Interviewer: An arginine on one of the target's helices stands out at this site, its long, charged side chain facing the binder. The target is the Zn-dependent peptidase ImmA (M78 family) from Sphingomonadaceae, or possibly one domain of it.

The target sequence is: MVVNIPPDDPAKQLWLRADKADLAKFWDIFDAIPVKVGAIAERLGLEVLSVTLSTDVSGLIRKREDGIYEIQVNNTDAAVRQRFTVCHEISHYLLHRNLIDAEGITDNILYRSKLTSRQEVEANKLGAAMLMPWLKISEWHYENYRTPPHKENIEQIASAFRASSLAVGFRLGI

The starting minibinder, 79 residues long, is: SQDELKEKTFELAKKVYKELKKEKGLTEEEVEDKLFNIIFDSYKEDLKKNFDLSDEEIMFATMYLSTKMDKYIEEEKKK

Computed backbone of the complex, before any changes:
Amino acid sequence: MVVNIPPDDPAKQLWLRADKADLAKFWDIFDAIPVKVGAIAERLGLEVLSVTLSTDVSGLIRKREDGIYEIQVNNTDAAVRQRFTVCHEISHYLLHRNLIDAEGITDNILYRSKLTSRQEVEANKLGAAMLMPWLKISEWHYENYRTPPHKENIEQIASAFRASSLAVGFRLGI
Amino acid sequence: SQDELKEKTFELAKKVYKELKKEKGLTEEEVEDKLFNIIFDSYKEDLKKNFDLSDEEIMFATMYLSTKMDKYIEEEKKK
Repeated sequence: MVVNIPPDDPAKQLWLRADKADLAKFWDIFDAIPVKVGAIAERLGLEVLSVTLSTDVSGLIRKREDGIYEIQVNNTDAAVRQRFTVCHEISHYLLHRNLIDAEGITDNILYRSKLTSRQEVEANKLGAAMLMPWLKISEWHYENYRTPPHKENIEQIASAFRASSLAVGFRLGI
Repeated sequence: SQDELKEKTFELAKKVYKELKKEKGLTEEEVEDKLFNIIFDSYKEDLKKNFDLSDEEIMFATMYLSTKMDKYIEEEKKK
């Protein structure tokens, strides 16, 4: 499968930091919207569990003793938030895998405190890019409005991609 | 306003980057990691103190600032 990173994608440098072999496992998932974020995780061999976590935790990623990377997403969050959280944790797997601890479940909850503020921002940026593939936003907007993406349509774009309006605004730089 | 805080914080970021670059023994990666930690802690604190923002709003504000900082750093590296 061919990985085609658009040259004008604001997230291009983050995509380029990921292993191309990993990207090739799921890149065709981006052919349809809303993006099937669980399918991306499955293609990468990650397990996703919807669980109840404390109210200030949206999710985590940990390495189990059997070597499987497991994403937990807080089932008390809104669906749109849960989708972003899955993408955020997938982004840690792609960019920061060596920091994901191999120790037990309780120790892995603390791995979030081991990341720099920059690494958390990187996961947020790539997570937004994963929810909203650059070419698909332009394609969808043109099909519906015959123009490039426009700030008046942020809510409609958010609905189509099942992302928050804030995430759409960031993704488009508007 | 939030725009004023963002601009003041970005001006601070430029000053801190230049000061960190003067320190011997730091790699560029170490300079950037220190810079981002210092600036993001300050920015998030100021946003929380001065504006009624959700956690998501603060998160994206930080991401916008990060983009400006990344662009500045890239331009400085070309000099």

How do they meet?

Designer: Every structure and outcome here is computed, with nothing measured in a lab. That arginine is the target's Arg118, and the binder's second helix lies against it and Ser117. The binder's third helix crosses the target's Lys125 and a largely nonpolar patch of Phe84, Leu166 and Phe170. Swaps are always in the binder, and each mutant is compared with the reference, the best design so far.

Interviewer: Would E32Q+M63W be preferred over the starting design?

Designer: No, the reference is predicted to bind far better. Its Glu32 forms a salt bridge with the target's Arg118, and its Met63 rests against the target's Asn124, Lys125 and Phe170. The mutant has no reliable placement, so lost charge and added bulk are both only suspects.

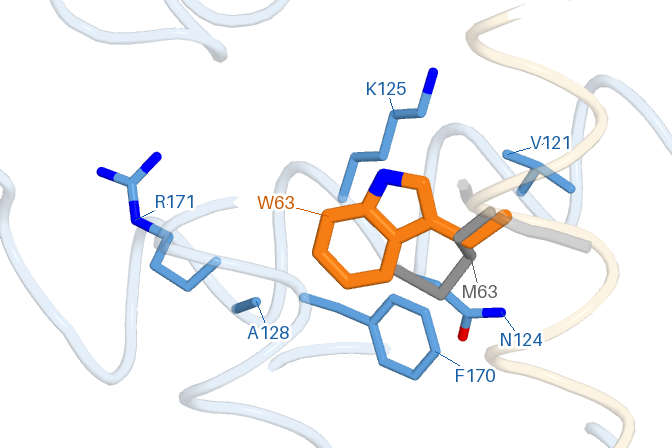
M63W near the target's Asn124, Lys125 and Phe170, with the old side chain gray, the new one orange and target residues blue. Here and below, any dashes link polar atoms that lie close in one sampled model; the text counts only contacts that most of the models share.

Interviewer: What would you expect N37D+E56W to do to binding?

Designer: Probably nothing, by the prediction. Asp37 keeps asparagine's hydrogen bond to the target's Ser117 backbone and also bonds to its side chain. On the third helix, Trp56 trades glutamate's contacts with the target's Ser164 and Leu166 for packing against Arg81, Phe84 and Ile109. Gains and losses may cancel.

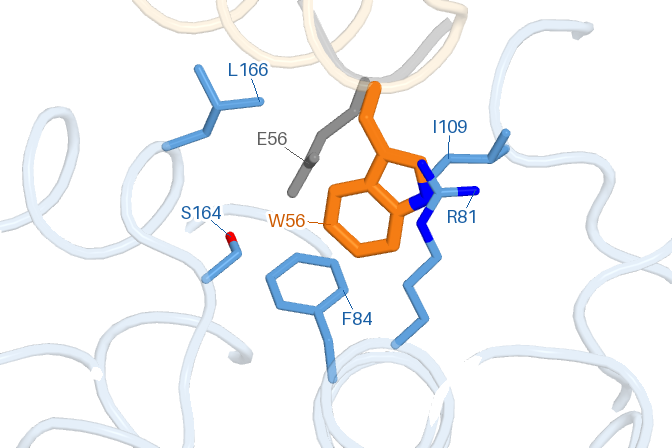
E56W among the target's Arg81, Phe84, Ile109, Ser164 and Leu166.

Interviewer: Does binding rise after F36L+E57D?

Designer: No, predicted binding falls sharply. The binder's Phe36 lies against the target's Arg118, while Glu57 only grazes the target's Leu166. Losing a ring that suits arginine's flat, charged end seems the likelier cause, but the swaps come together and the mutant's pose is too uncertain to say.

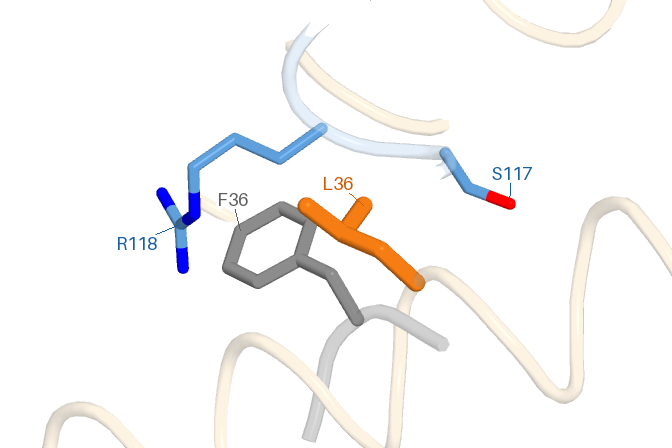
F36L beside the target's Ser117 and Arg118.

Interviewer: Would T67Y+D70N be favored over the reference?

Designer: No, it is expected to bind far worse. On the third helix, Thr67 hydrogen-bonds to the target's Lys125, and Asp70 pairs with both Lys125 and Arg118. Neither replacement holds a steady contact, and new packing nearby on the target's Val121 seems poor compensation.

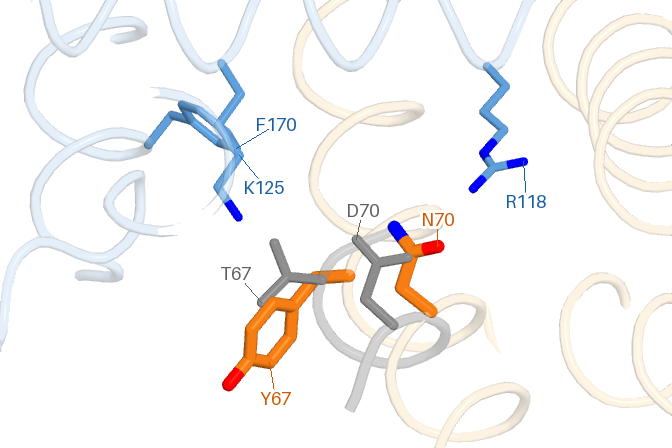
T67Y+D70N with the target's Arg118, Lys125 and Phe170.

Interviewer: What should N37Y do?

Designer: Probably weaken binding a great deal, in the model. Tyrosine loses Asn37's hydrogen bond to the target's Ser117 backbone and finds no lasting partner. The binder's Phe40 also leaves the target's Val121, and Asp70 loses Arg118, suggesting that the ring unsettles a close fit.

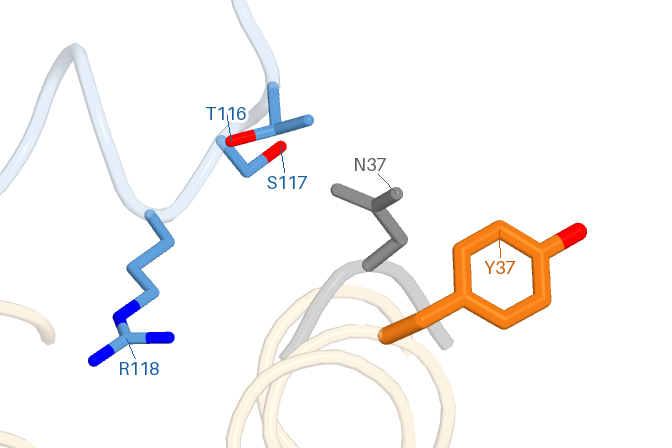
N37Y next to the target's Thr116, Ser117 and Arg118.

Interviewer: Does binding rise with F40N?

Designer: No, it is predicted to stay about flat. Phe40, on the second helix, covers the target's Ser117 and Val121. Asparagine hydrogen-bonds to Ser117 instead, while the binder's Ser66 picks up Val121. The ring appears dispensable here.

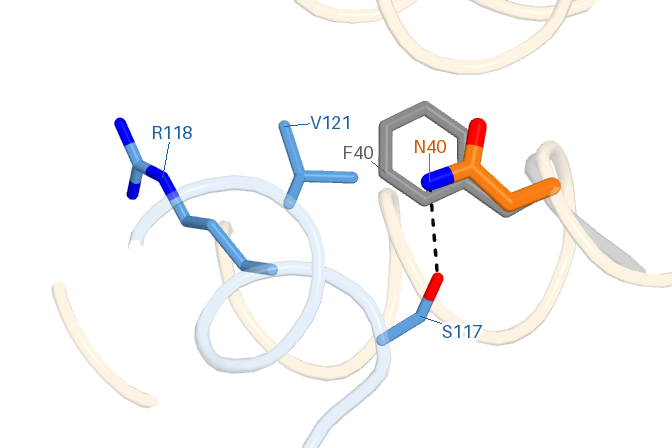
F40N near the target's Ser117, Arg118 and Val121.

Interviewer: Would M63I be preferred?

Designer: No, the reference has much stronger predicted binding. Isoleucine keeps the target's Asn124 and Lys125 but exchanges Phe170 for Val121. The binder's Tyr64 loses its bonds to the target backbone at Gly169 and Phe170, and Asp70 loses Lys125. Branching close to the backbone may keep this helix from seating properly.

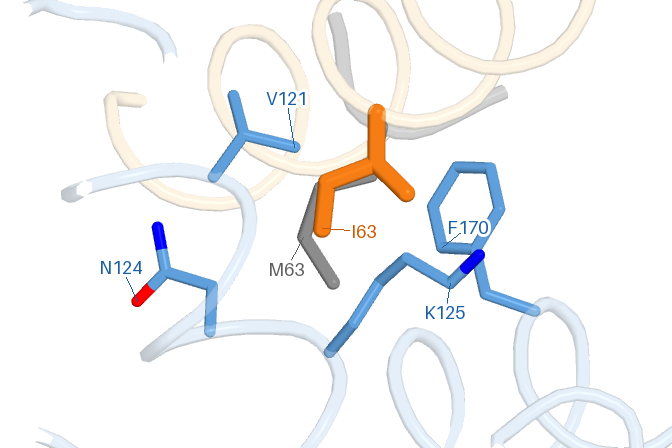
M63I among the target's Val121, Asn124, Lys125 and Phe170.

Interviewer: What do you expect from F40L+Y64R?

Designer: Stronger predicted binding, so both swaps enter the reference. Leu40 still touches the target's Ser117 but leaves Val121, while the binder's Asn37 gains Thr116 and Asp41 bonds to Ser117. Like tyrosine, Arg64 lies against the target's Phe170 and bonds to the Ile174 backbone, though the Gly169 and Phe170 backbone bonds go. Arginine suits aromatic faces and backbone oxygens, but neither swap can take sole credit.

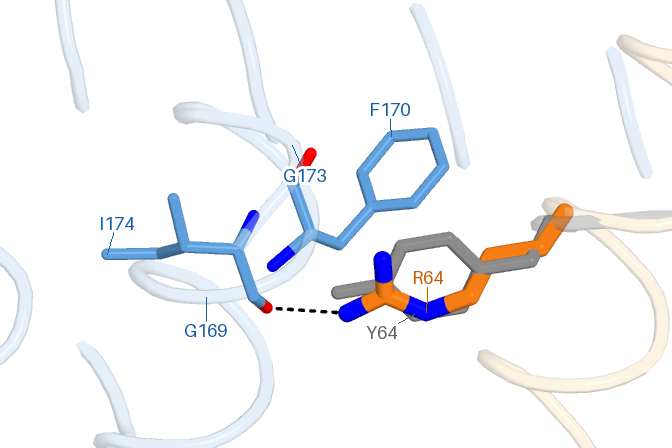
Y64R beside the target's Gly169, Phe170, Gly173 and Ile174.

Interviewer: Does T67W raise binding?

Designer: No, computed binding drops steeply. Tryptophan reaches the target's Pro10 and Phe170 but gives up threonine's hydrogen bond to Lys125. Along with the earlier tyrosine mutant, this suggests that a large ring is a poor substitute for a small polar group here.

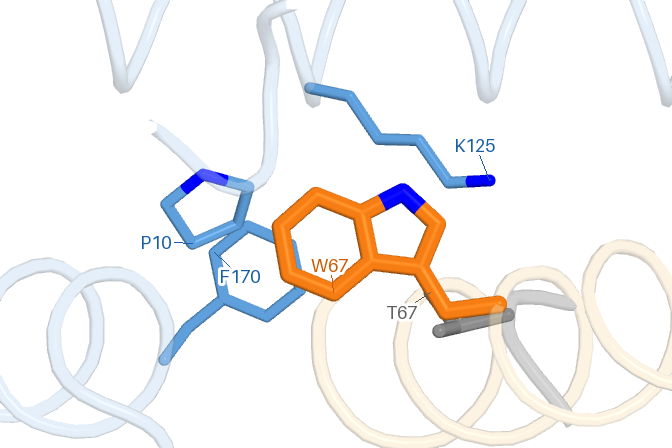
T67W with the target's Pro10, Lys125 and Phe170.

Interviewer: Would F60Q be the preferred binder?

Designer: No, the prediction strongly favors the reference. Phe60, on the third helix, nestles against the target's Leu166, Ala167 and Phe170. Glutamine keeps only Leu166 and bonds to the Ile174 backbone. Polar contacts rearrange elsewhere, including new salt bridges, but they apparently cannot replace a ring on this greasy patch.

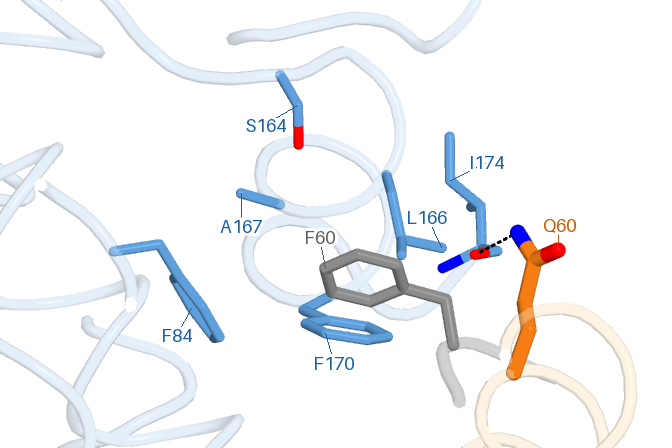
F60Q among target residues including Leu166, Ala167, Phe170 and Ile174.

Interviewer: What would N37S+L40E do?

Designer: Probably weaken it greatly, according to the model. Asn37 touches the target's Thr116 and bonds to Ser117, whereas the shorter serine holds neither. Glu40 replaces leucine's packing with hydrogen bonds to Ser117 and the Arg118 backbone, but the binder's Asp41 loses Ser117. Either swap could be responsible.

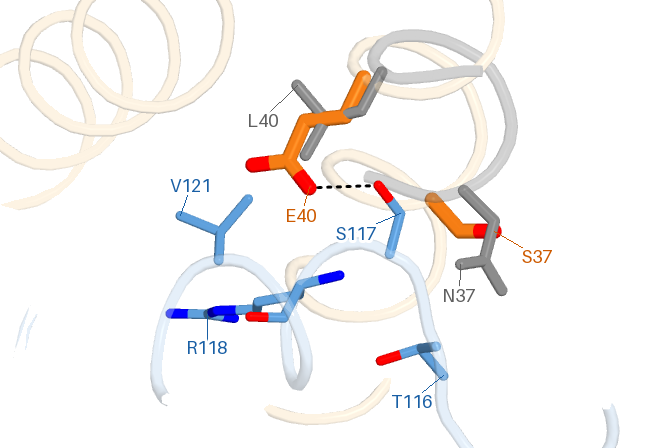
N37S+L40E near the target's Thr116, Ser117, Arg118 and Val121.

Interviewer: Does binding rise after F36Y?

Designer: Yes, it is predicted to rise, and Tyr36 joins the reference. The ring still lies against the target's Arg118. Around it, the binder's Asn37 bonds to the Arg118 backbone, Leu40 reaches Val121 and Lys44 bonds to Ser117. The added hydroxyl shows no bond of its own, so I infer that the second helix settles into a better position.

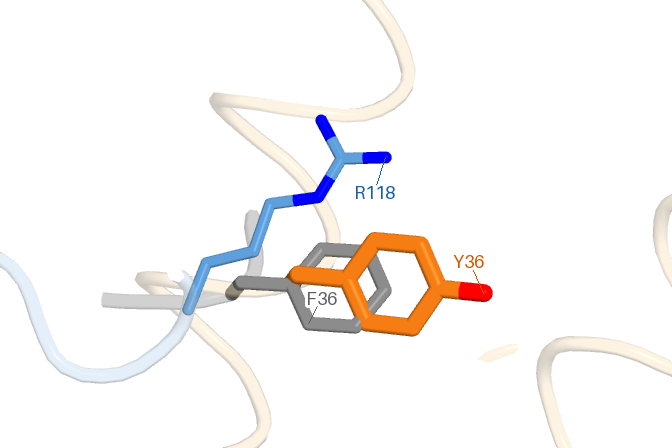
F36Y beside the target's Arg118.

Interviewer: Would D33R+D70M be favored?

Designer: No, the reference is modelled as binding far better. Its Asp33 now pairs with the target's Arg118, and Asp70 with Lys125. Arg33 merely brushes the target's Lys114, while Met70 leans on Arg118 and Val121, and the contacts gained with Tyr36 disappear. Removing acids and adding positive charge plausibly clashes with this basic surface.

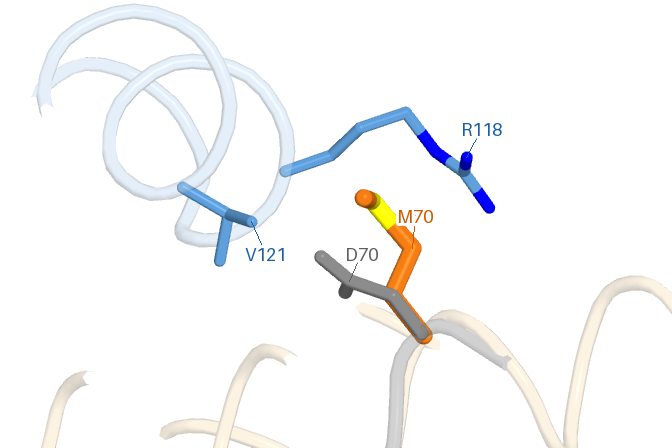
D70M near the target's Arg118 and Val121, with the old binder laid onto the new pose.

Interviewer: What would you expect of M63A+T67N?

Designer: Probably stronger binding, as predicted, so both are carried forward. Ala63 gives up methionine's contacts with the target's Asn124 and Lys125 but keeps Phe170, the contact isoleucine loses. Asn67 preserves threonine's hydrogen bond to Lys125. A small, helix-friendly alanine may ease the fit, though the contacts alone do not explain the gain or assign it to one swap.

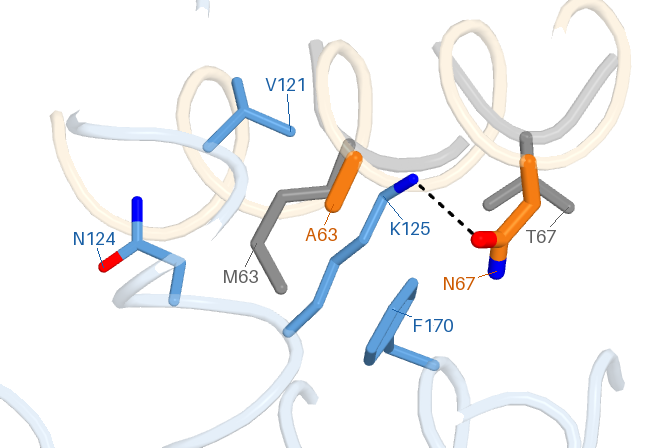
M63A+T67N with the target's Val121, Asn124, Lys125 and Phe170.

Interviewer: Does E29Q+D33S increase binding?

Designer: No, predicted binding falls. Both second-helix acids form salt bridges with the target's Arg118 in the reference, and neither neutral replacement stays in contact. The binder's Leu40 shifts from Val121 to Arg118, Asn37 loses its Arg118 backbone bond and Ser66 lets go of Lys125. The acids probably help hold the binder in place.

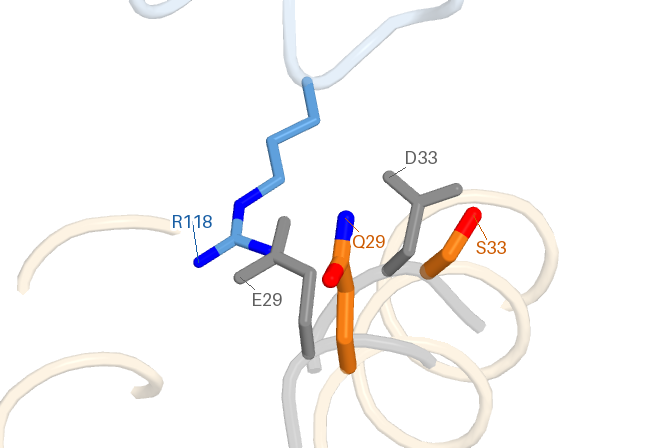
E29Q+D33S around the target's Arg118.

Interviewer: Would M59W be preferred over the reference?

Designer: No, neither is expected to bind better, so methionine stays. On the third helix, Trp59 keeps Met59's contacts with the target's Phe84 and Asn124 and adds Arg81. There seems to be room for the ring but little reward.

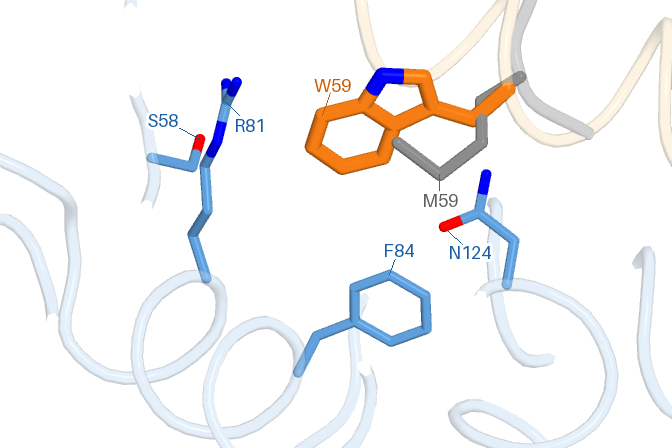
M59W near the target's Ser58, Arg81, Phe84 and Asn124.

Interviewer: Which design comes out best overall?

Designer: The one carrying F36Y+F40L+M63A+Y64R+T67N. It is predicted to bind far better than the start, with a confidently modelled interface.

Its sequence is: SQDELKEKTFELAKKVYKELKKEKGLTEEEVEDKLYNIILDSYKEDLKKNFDLSDEEIMFATARLSNKMDKYIEEEKKK

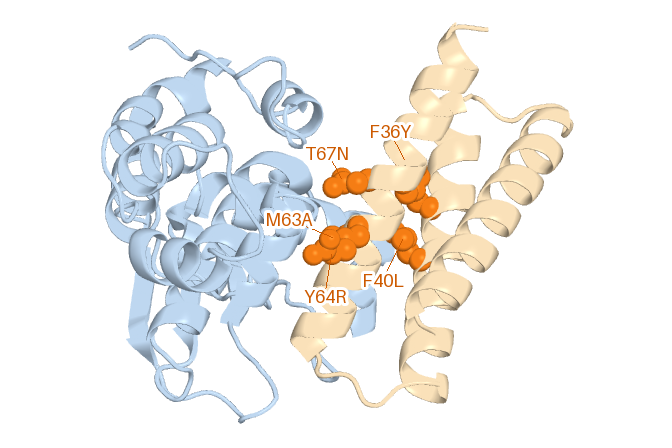
The whole final complex, with the target pale blue, the binder pale orange and side chains that differ from the start as orange spheres.

Interviewer: What does this target want from a binder?

Designer: The predictions favor surrounding the target's Arg118 with acids at binder positions 29, 32 and 33 and a ring at 36, with tyrosine ahead of phenylalanine. Beside the target's Ser117, they favor a compact hydrogen-bonding residue such as asparagine at 37, while 40 accepts leucine or asparagine.

On the third helix, they favor phenylalanine at 60 against the target's nonpolar patch, with alanine at 63 and arginine at 64 beside Phe170. The target's Lys125 is best met by a small polar residue at 67 and an acid at 70. Several of these preferences rest on paired swaps, so their separate worth is uncertain.

The predictions argue against stripping those acids, making 60 polar, putting isoleucine at 63, or placing large rings at 37, 67 and possibly 63. Tryptophan at 56 or 59 appears tolerated but brings no predicted gain.